# A nanobody against a strand edge and a helix face

How can one binder satisfy two kinds of chemistry side by side? An exposed strand offers backbone groups that need precisely aligned hydrogen bonds, while a greasy helix face calls for side chains of complementary shape. Our site, on a putative pre-16S rRNA nuclease from the Parcubacteria group, presented both, with charged residues in between.

The target sequence was: MSKYLGIDYGDKRIGIAISDEEGRFAFPRDVVLNEQGKLQECLDKIIEKENISAIIVGLPLNFRMKDTAQTTKVRRFGKFLQEKFHKEVIFENEILSTKESERFGGSTKEMIDASSAALILQSYLSRLK

The starting nanobody was: QVQLQESGGGLVQPGGSLRLSCSASGSLAKFVMVGWYRQALGKQRELVANILGNRFSQYIDSVKGRFTISRDNAKNMVYLQMNSLKPEDTAVYFCNAMRLIGHWYSRSTHYWGQGTQVTVSS

The predicted pose of the binder on its target:
């Protein structure tokens, strides 16, 4: 009985998803501005309320599986999460282009961000089975 | 406030098919996730299938290959095509849609239909 948290890190907004209690399915949960106080407040509430096993963070690699400048920011963010919340942080490799993220088509930026967080988390959960 | 209304339930023989429809009173395109849940007598409501965004569909193992979920944002409809129905599929089926609501940051809000009965018996 443990839930997983999924995070799509962005410079302006962060998408957040959460799993069911059995760790089978990911659901979009929040989109929050990437402002230190607001993000931390949101995560504090989620982690206080839910029994989180691990935090899954999308790692945006290029199609050759190499780090980008954004990848470096995401790794730093993951270290912050591990140190602040004392939870295992797992990176899920994202080889999806921006266009594939936009295949949610006609969606708002919030819908895209939350959907991406859920997709990242779902990809991880599917590998656990 | 969005209202969801299911239709298409009924009595069917094992091996038969039904297509459930869910009509939304507002723009379905605003919903980040749509899905179908079911509740059998004496059991808790369980997920059957959902669509994340417009195209990423997921199913519980017991319905994979038999059920197909789809959404039509232009018509504000969600569908569940149910083939090869079994007695264990008997339940009330609920449409669910989820959107993000908020000004400074968005939080998920779920909307539910009233349910439609599906009964599979000989």
């Amino acid at each position: 009985m443990s839930k997983y948290l999924g995070i799509d890190y962005g410079d302006k907004r962060i998408g957040i998803a959460i799993s069911d209690e059995e760790g089978r399915f990911a659901f979009p949960r929040d989109v929050v501005l990437n402002e230190q106080g607001k993000l931390q407040e949101c995560l504090d509430k989620i982690i206080e309320k839910e029994n989180i096993s691990a935090i899954i963070v999308g790692l945006p690699l290029n199609f050759r599986m190499k780090d980008t400048a954004q990848t470096t920011k995401v790794r730093r963010f993951g270290k912050f999460l591990q140190e602040k919340f004392h939870k295992e942080v797992i990176f899920e490799n994202e080889i999806l282009s921006t266009k594939e993220s936009e295949r949610f088509g006609g969606s708002t930026k919030e819908m895209i961000d939350a959907s991406s967080a859920a997709l990242i988390l779902q990809s991880y959960l599917s590998r656990l089975k | 406030q969005v209202q969801l209304q299911e239709s298409g339930g009924g009595l069917v023989q094992p091996g038969g098919s039904l297509r459930l429809s869910c009509s939304a009173s507002g723009s379905l395109a605003k919903f980040v996730m749509v899905g179908w849940y079911r509740q059998a007598l004496g059991k808790q409501r369980e997920l059957v299938a959902n669509i994340l965004g417009n195209r990423f569909s997921q199913y519980i193992d017991s319905v994979k290959g038999r059920f197909t979920i789809s959404r039509d944002n232009a018509k504000n409809m969600v569908y569940l095509q149910m083939n090869s129905l079994k007695p264990e599929d008997t339940a009330v089926y609920f449409c669910n849609a989820m959107r993000l609501i908020g000004h400074w940051y968005s939080r998920s809000t779920h909307y539910w239909g009233q349910g439609t009965q599906v009964t599979v018996s000989s």

Every structure and binding outcome here was computed, not measured. Numbering runs sequentially along each chain, without an antibody scheme. In each round, a script made substitutions in the best design so far, which I'll call the template.

## CDR2 and CDR3 across the site

Round 1 changed the binder's N to P at position 54 and R to G at position 107. N54, in CDR2, had hydrogen-bonded to the backbone of target F104 and G105; R107, in CDR3, had grazed target R29 and D30. Swapped into the template, the pair was predicted to impair binding severely. No reliable pose emerged, so contacts could not tell us why.

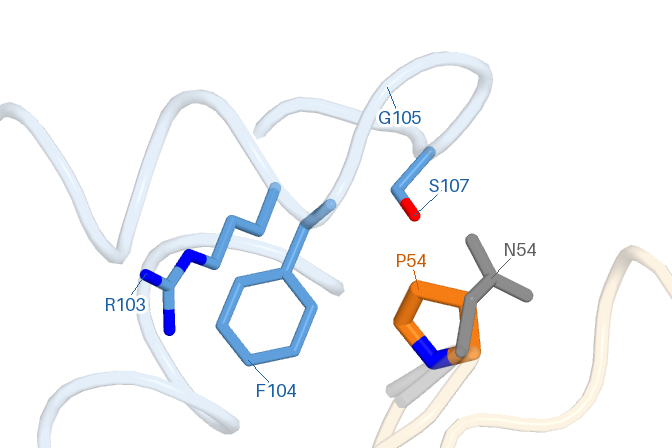
N to P at binder position 54, with the old side chain gray, the new one orange, and target R103, F104, G105 and S107 blue. Here and below, any dashes link polar atoms that lie close in one sampled model; the text goes by what most predictions agree on, which may be fewer bonds.

Round 2 tried F to K at position 56 and W to Y at position 104. Binder F56 had rested on target L119, while W104 had brushed target L33. In the model, these substitutions rendered the binder far less sticky, with no dependable placement. A charge beside leucine may have been costly, though neither substitution was tested alone.

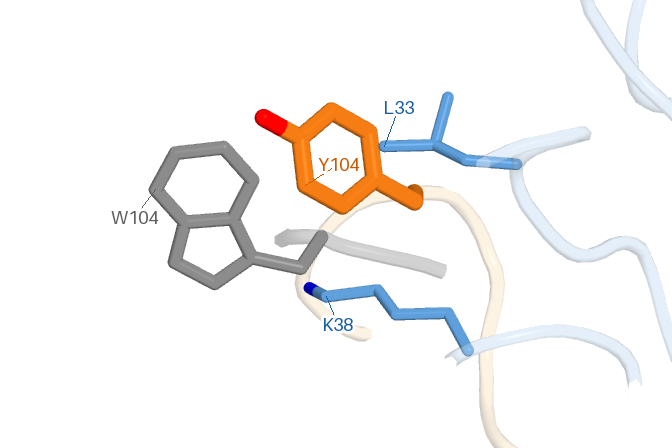
W to Y at position 104, beside target L33 and K38.

Round 3 combined L to F at position 52, W to V at position 104 and R to E at position 107. Binder L52 had nestled among target P28, S115, A118 and L119; the other two had made only glancing contact. The predicted call was greatly reduced binding. The pose was uncertain, so crowding by phenylalanine and repulsion between glutamate and target D30 remained guesses.

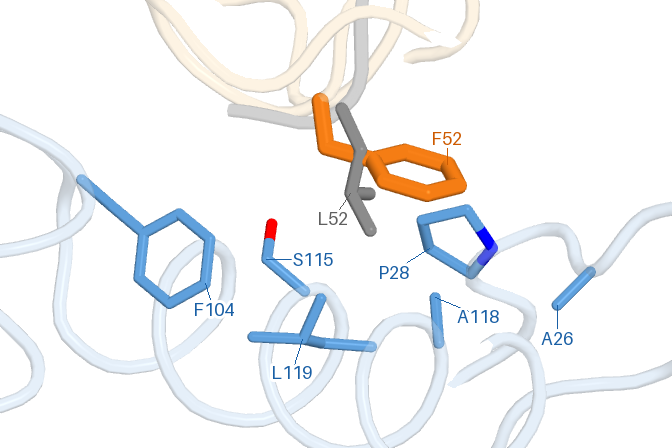
L to F at position 52, among target P28, S115, A118 and L119.

Round 4 made V to Q at position 32 and L to I at position 52. The binder's V32, in CDR1, had touched target P28, M111 and S115, next to the pocket holding L52. Placed in the template, the pair left predicted binding about the same. Q32 kept only target M111, and I52 kept the pocket except for target L119. New packing between binder L100 and target D30 perhaps compensated. The starting design remained the template.

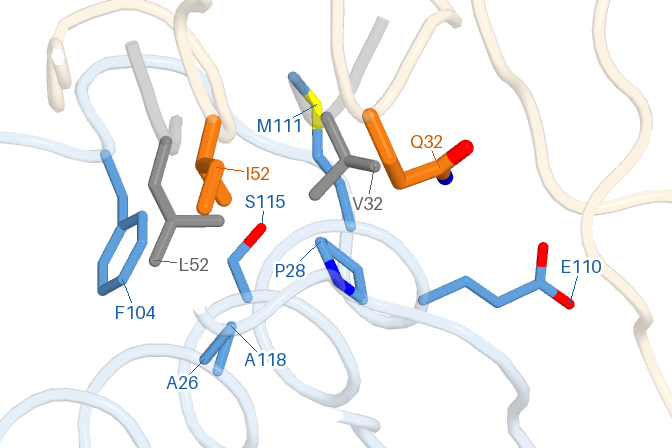
L to I at position 52 and V to Q at position 32, with target P28, M111, S115 and A118.

## The target's loop and strand edge

Round 5 brought K to L at position 30, N to Y at position 54 and S to Y at position 106. Binder K30 had skimmed target M111, N54 had bonded to the target's loop backbone, and S106 had paired backbones with target V31. Together, the substitutions made the modelled binder far stickier, and all three entered the template.

L30 stayed peripheral. Y54 paired backbones with target F104 and lay against target G106 and M111. Y106 kept the strand pairing and added packing against target V31 and E110. The rings plausibly buried surface that the small polar residues had left open, but their shares could not be separated.

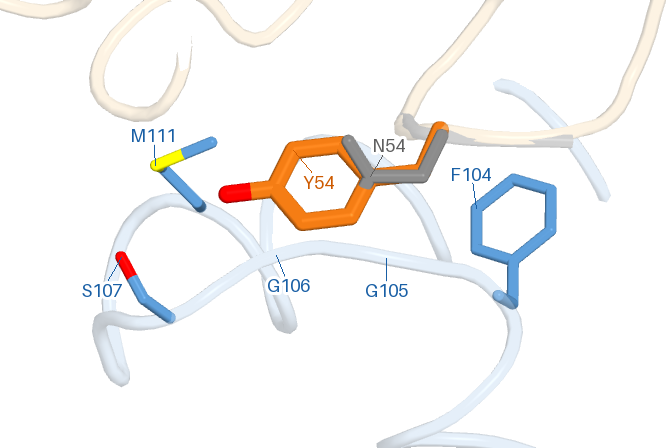
N to Y at position 54, with target F104, G106 and M111.

Round 6 tried Y to R at position 106 and R to K at position 107. In this template, binder Y106 had covered target V31 and E110, and R107 had formed a salt bridge with target D30. The prediction came back as reduced binding. R106 preserved the tyrosine's contacts and added a salt bridge to target E110, while K107 lost the bridge to D30. A new ion pair, which must pay for shedding water, apparently did not offset the losses.

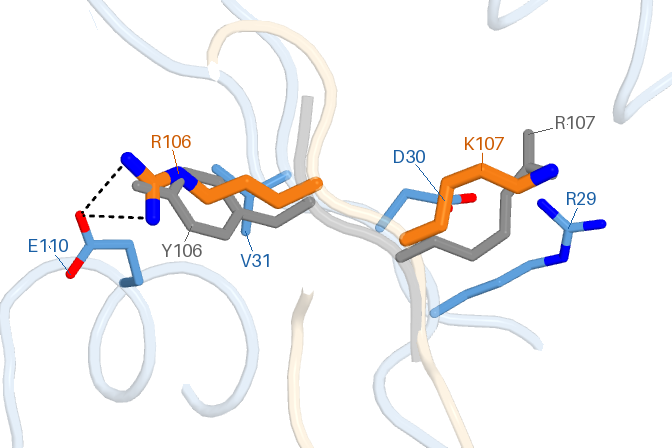
Y to R at position 106 and R to K at position 107, with target R29, D30, V31 and E110.

Round 7 changed Y to P at position 54 and Y to S at position 106. The former tyrosine had engaged the target's loop and M111, the latter its V31 and E110. Introduced into the template, the pair sharply impaired computed binding. P54 touched target F104 without a hydrogen bond, since proline has no backbone NH to donate, and S106 retained only its backbone pairing. Giving up both rings' packing together may have been too much.

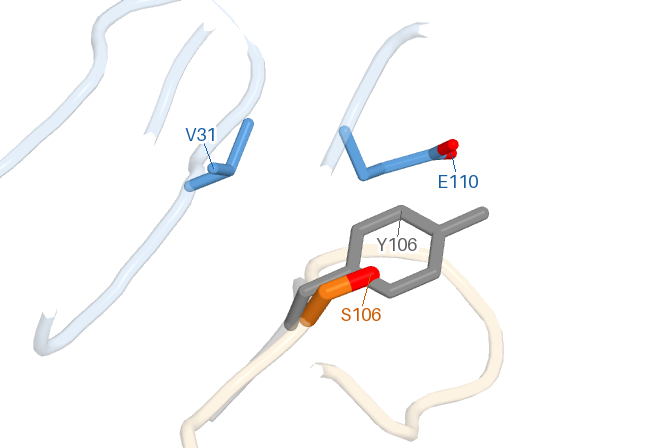
Y to S at position 106, beside target V31 and E110.

## The helix face and the acidic residues nearby

Round 8 combined L to D at position 52, Y to R at position 105 and S to G at position 108. Binder L52 had filled its pocket, Y105 had bonded to target D30 and leaned on target V32 and C42, and S108 had paired backbones with target R29. The trio left the binder far less sticky in the prediction, without a trustworthy pose. Burying aspartate in a mostly nonpolar pocket was one possible cause.

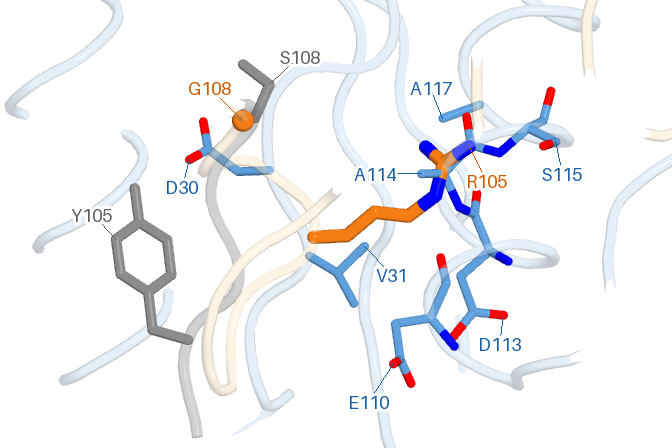
Y to R at position 105 and S to G at position 108, laid onto the earlier pose, with target D30, V31 and E110.

Round 9 made F to Y at position 56 and L to E at position 100. Binder F56 had contacted target F104, L119 and Q122; L100 had sat against target E110 and A114. The computed verdict was much weaker binding. The pose shifted: E100 hydrogen-bonded to target A114 and S115, Y56 exchanged target F104 for S123, and binder V32 and M33 both left target P28. Satisfying the carboxylate may have pulled the binder off its hydrophobic seat.

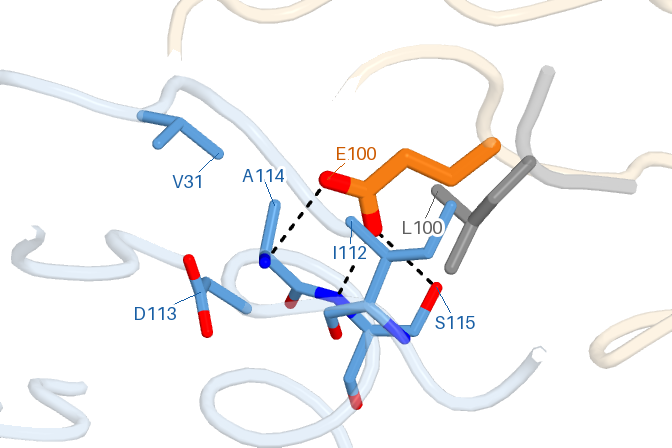
L to E at position 100, with the old binder laid onto the new pose near target I112, A114 and S115.

Round 10 tried F to Y at position 56, Y to F at position 105 and R to E at position 107. Binder F56 had lain on the target helix, while Y105 and R107 had both engaged target D30. Swapped into the template, the set was expected to impair binding badly. No convincing pose was found. Removing a hydroxyl and reversing a charge could both have disfavored the approach to that aspartate.

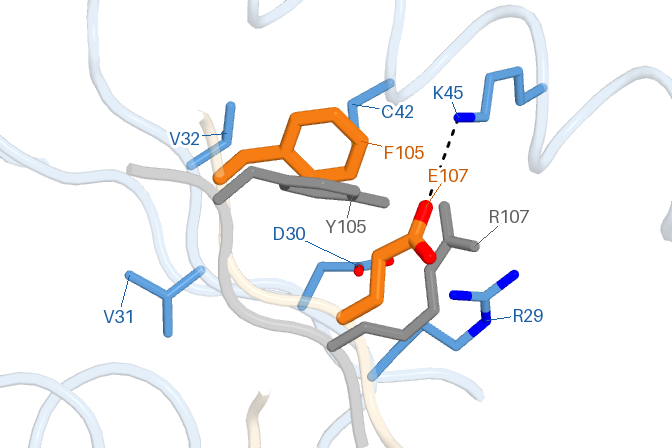
Y to F at position 105 and R to E at position 107, with target R29, D30, V32 and C42.

Round 11 changed G to I at position 53 and Y to I at position 106. Binder G53 had scarcely reached target F104, G105 and S115; Y106 had covered target V31 and E110. In the model, the binder became less sticky. I53 gained target M111, I112 and S115, but binder Y54 lost target M111, L52 lost target A118, and I106 kept its backbone bond to V31 without the packing. The added bulk seemed to displace its neighbors.

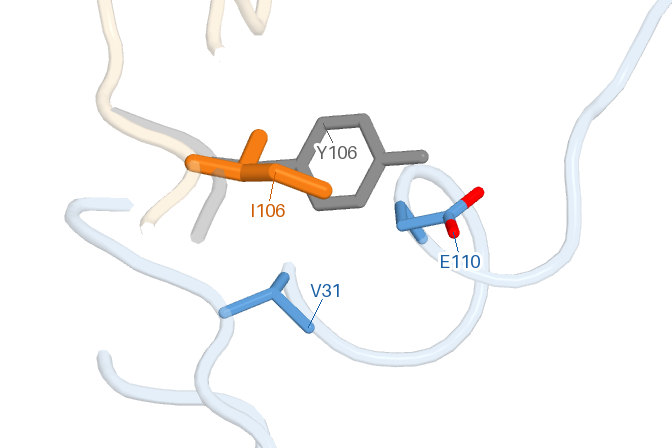
Y to I at position 106, beside target V31 and E110.

## The CDR2 turn and the CDR3 strand

Round 12 paired L to I at position 52 with Y to P at position 54. Binder L52 had touched target P28, S115, A118 and L119, and Y54 had held target F104, G106 and M111. The predicted call was enhanced binding, and both substitutions joined the template.

I52 gave up target L119, and P54 simply rested on target F104. The gains appeared elsewhere: binder L47 reached target F27, Q58 bonded to the backbone of target A26, and binder W104 paired backbones with target L33. Perhaps the whole binder had settled more favorably. Unlike in rounds 1 and 7, proline here had I52 and Y106 for company, suggesting that its effect depended on context.

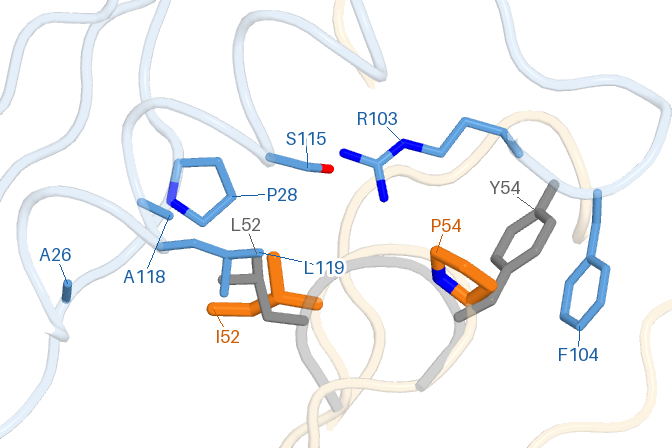
L to I at position 52 and Y to P at position 54, with target P28, F104, S115 and A118.

Round 13 made W to A at position 104, R to H at position 107 and S to D at position 108. Binder W104 had spread over target V32, L33 and K38, R107 had by now only a marginal contact, and S108 had bonded to target R29 and D30. Put into the template, these greatly impaired predicted binding, leaving the pose unresolved. Losing the indole and placing an acid near target D30 were both plausible causes.

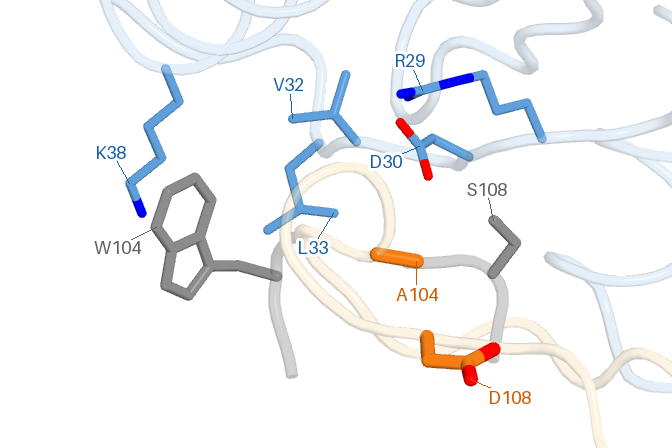
W to A at position 104 and S to D at position 108, laid onto the earlier pose, with target R29, D30, V32, L33 and K38.

Round 14 tried V to I at position 32 and P to Y at position 54. Binder V32 had touched target P28 and M111, and P54 had touched target F104. The pair rendered the modelled binder less sticky. I32 added target A114 and S115, while Y54 met target G105 and M111 without its earlier backbone bond. The contacts did not readily explain the decline.

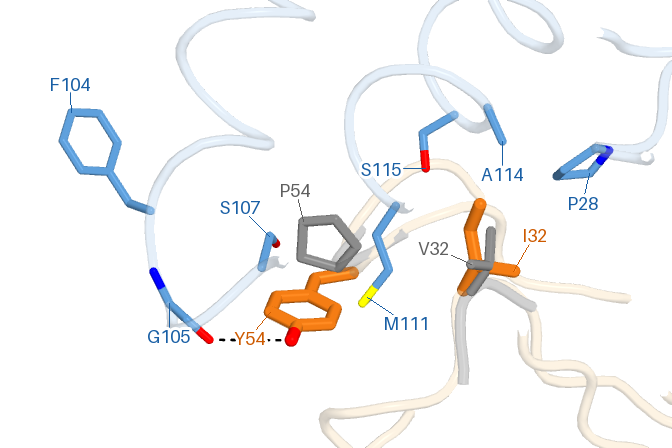
V to I at position 32 and P to Y at position 54, with target P28, G105, M111, A114 and S115.

## Around the target's F25 and Q122

Round 15 combined L to T at position 30, P to K at position 54 and F to P at position 56. Binder L30 had grazed target M111, P54 had met target F104, and F56 had covered target L119 and Q122. The prediction was greatly reduced binding. T30 stayed peripheral, neither K54 nor P56 held a lasting contact, and binder Q58 lost its bond to target A26. CDR2 had probably lost both nonpolar surface and shape.

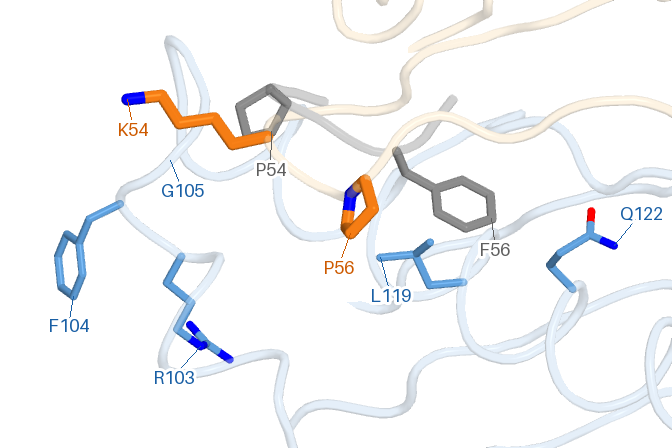
P to K at position 54 and F to P at position 56, with target F104, L119 and Q122.

Round 16 changed L to F at position 30 and Q to E at position 58. Binder L30 had lain at the fringe, while Q58 had touched target F25 and bonded to the backbone of target A26. Swapped in, the pair severely impaired modelled binding and gave no credible pose. Glutamate cannot donate a hydrogen bond as glutamine can, which may have mattered, though the phenylalanine could also have contributed.

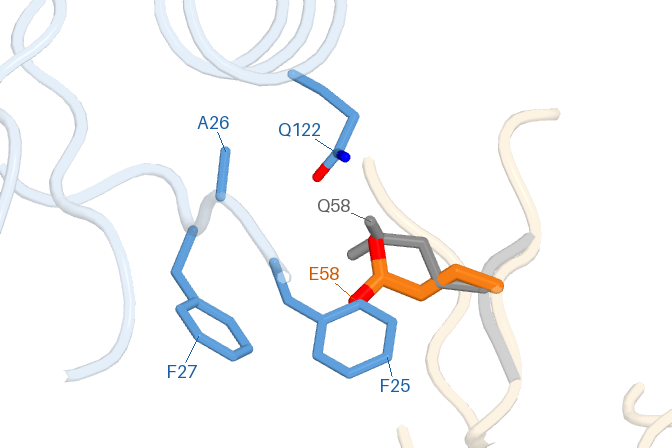
Q to E at position 58, laid onto the earlier pose, with target F25, A26, F27 and Q122.

Round 17 made R to L at position 55, F to L at position 56 and Q to I at position 58. Binder R55 had leaned on target F104, F56 on target L119 and Q122, and Q58 had engaged target F25 and A26. The substitutions left the binder far less sticky in the model. L55 slipped off target F104, L56 kept the ring's partners, and I58 touched target F25 and Q122 without the hydrogen bond. Aliphatic surface seemingly could not replace the more specific fit.

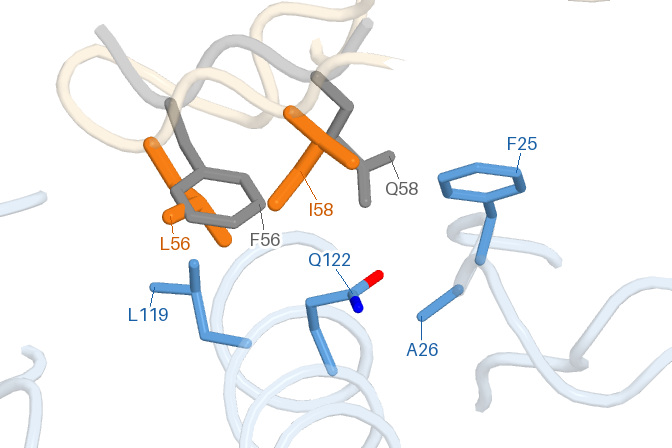
Q to I at position 58 and F to L at position 56, with target F25, A26, L119 and Q122.

## The interface as a whole

The best design came from round 12. It carried L30, I52, P54 and Y106, had a confidently modelled interface, and was predicted to bind far better than the start.

Its sequence was: QVQLQESGGGLVQPGGSLRLSCSASGSLALFVMVGWYRQALGKQRELVANIIGPRFSQYIDSVKGRFTISRDNAKNMVYLQMNSLKPEDTAVYFCNAMRLIGHWYYRSTHYWGQGTQVTVSS

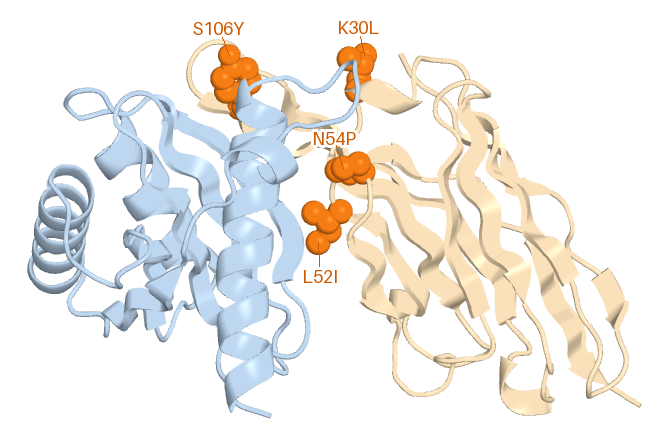
The final complex, with the target pale blue, the binder pale orange and the side chains that differ from the start as orange spheres.

So what did this target want? Substitutions always came in groups, so each preference is an inference. Along the target strand from R29 to L33, the predictions favored backbone pairing through binder positions 104, 106 and 108. The best design put aromatic rings at 104 to 106, including a hydroxyl at 105 for target D30, and kept arginine at 107 and serine at 108.

Over target F25, F27, P28 and the helix face, they favored nonpolar binder residues: V32, M33, L47, I60, M98 and L100, with isoleucine or leucine at 52 and phenylalanine at 56. Glutamine at 58 supplied a hydrogen bond. Position 54 took tyrosine or proline depending on its company, with R55 alongside to meet target F104.

The predictions disfavored designs that put acids at binder positions 52, 58, 100, 107 or 108, added bulk at 53, placed lysine at 54 or 56, or stripped the rings from 56 and 104 to 106.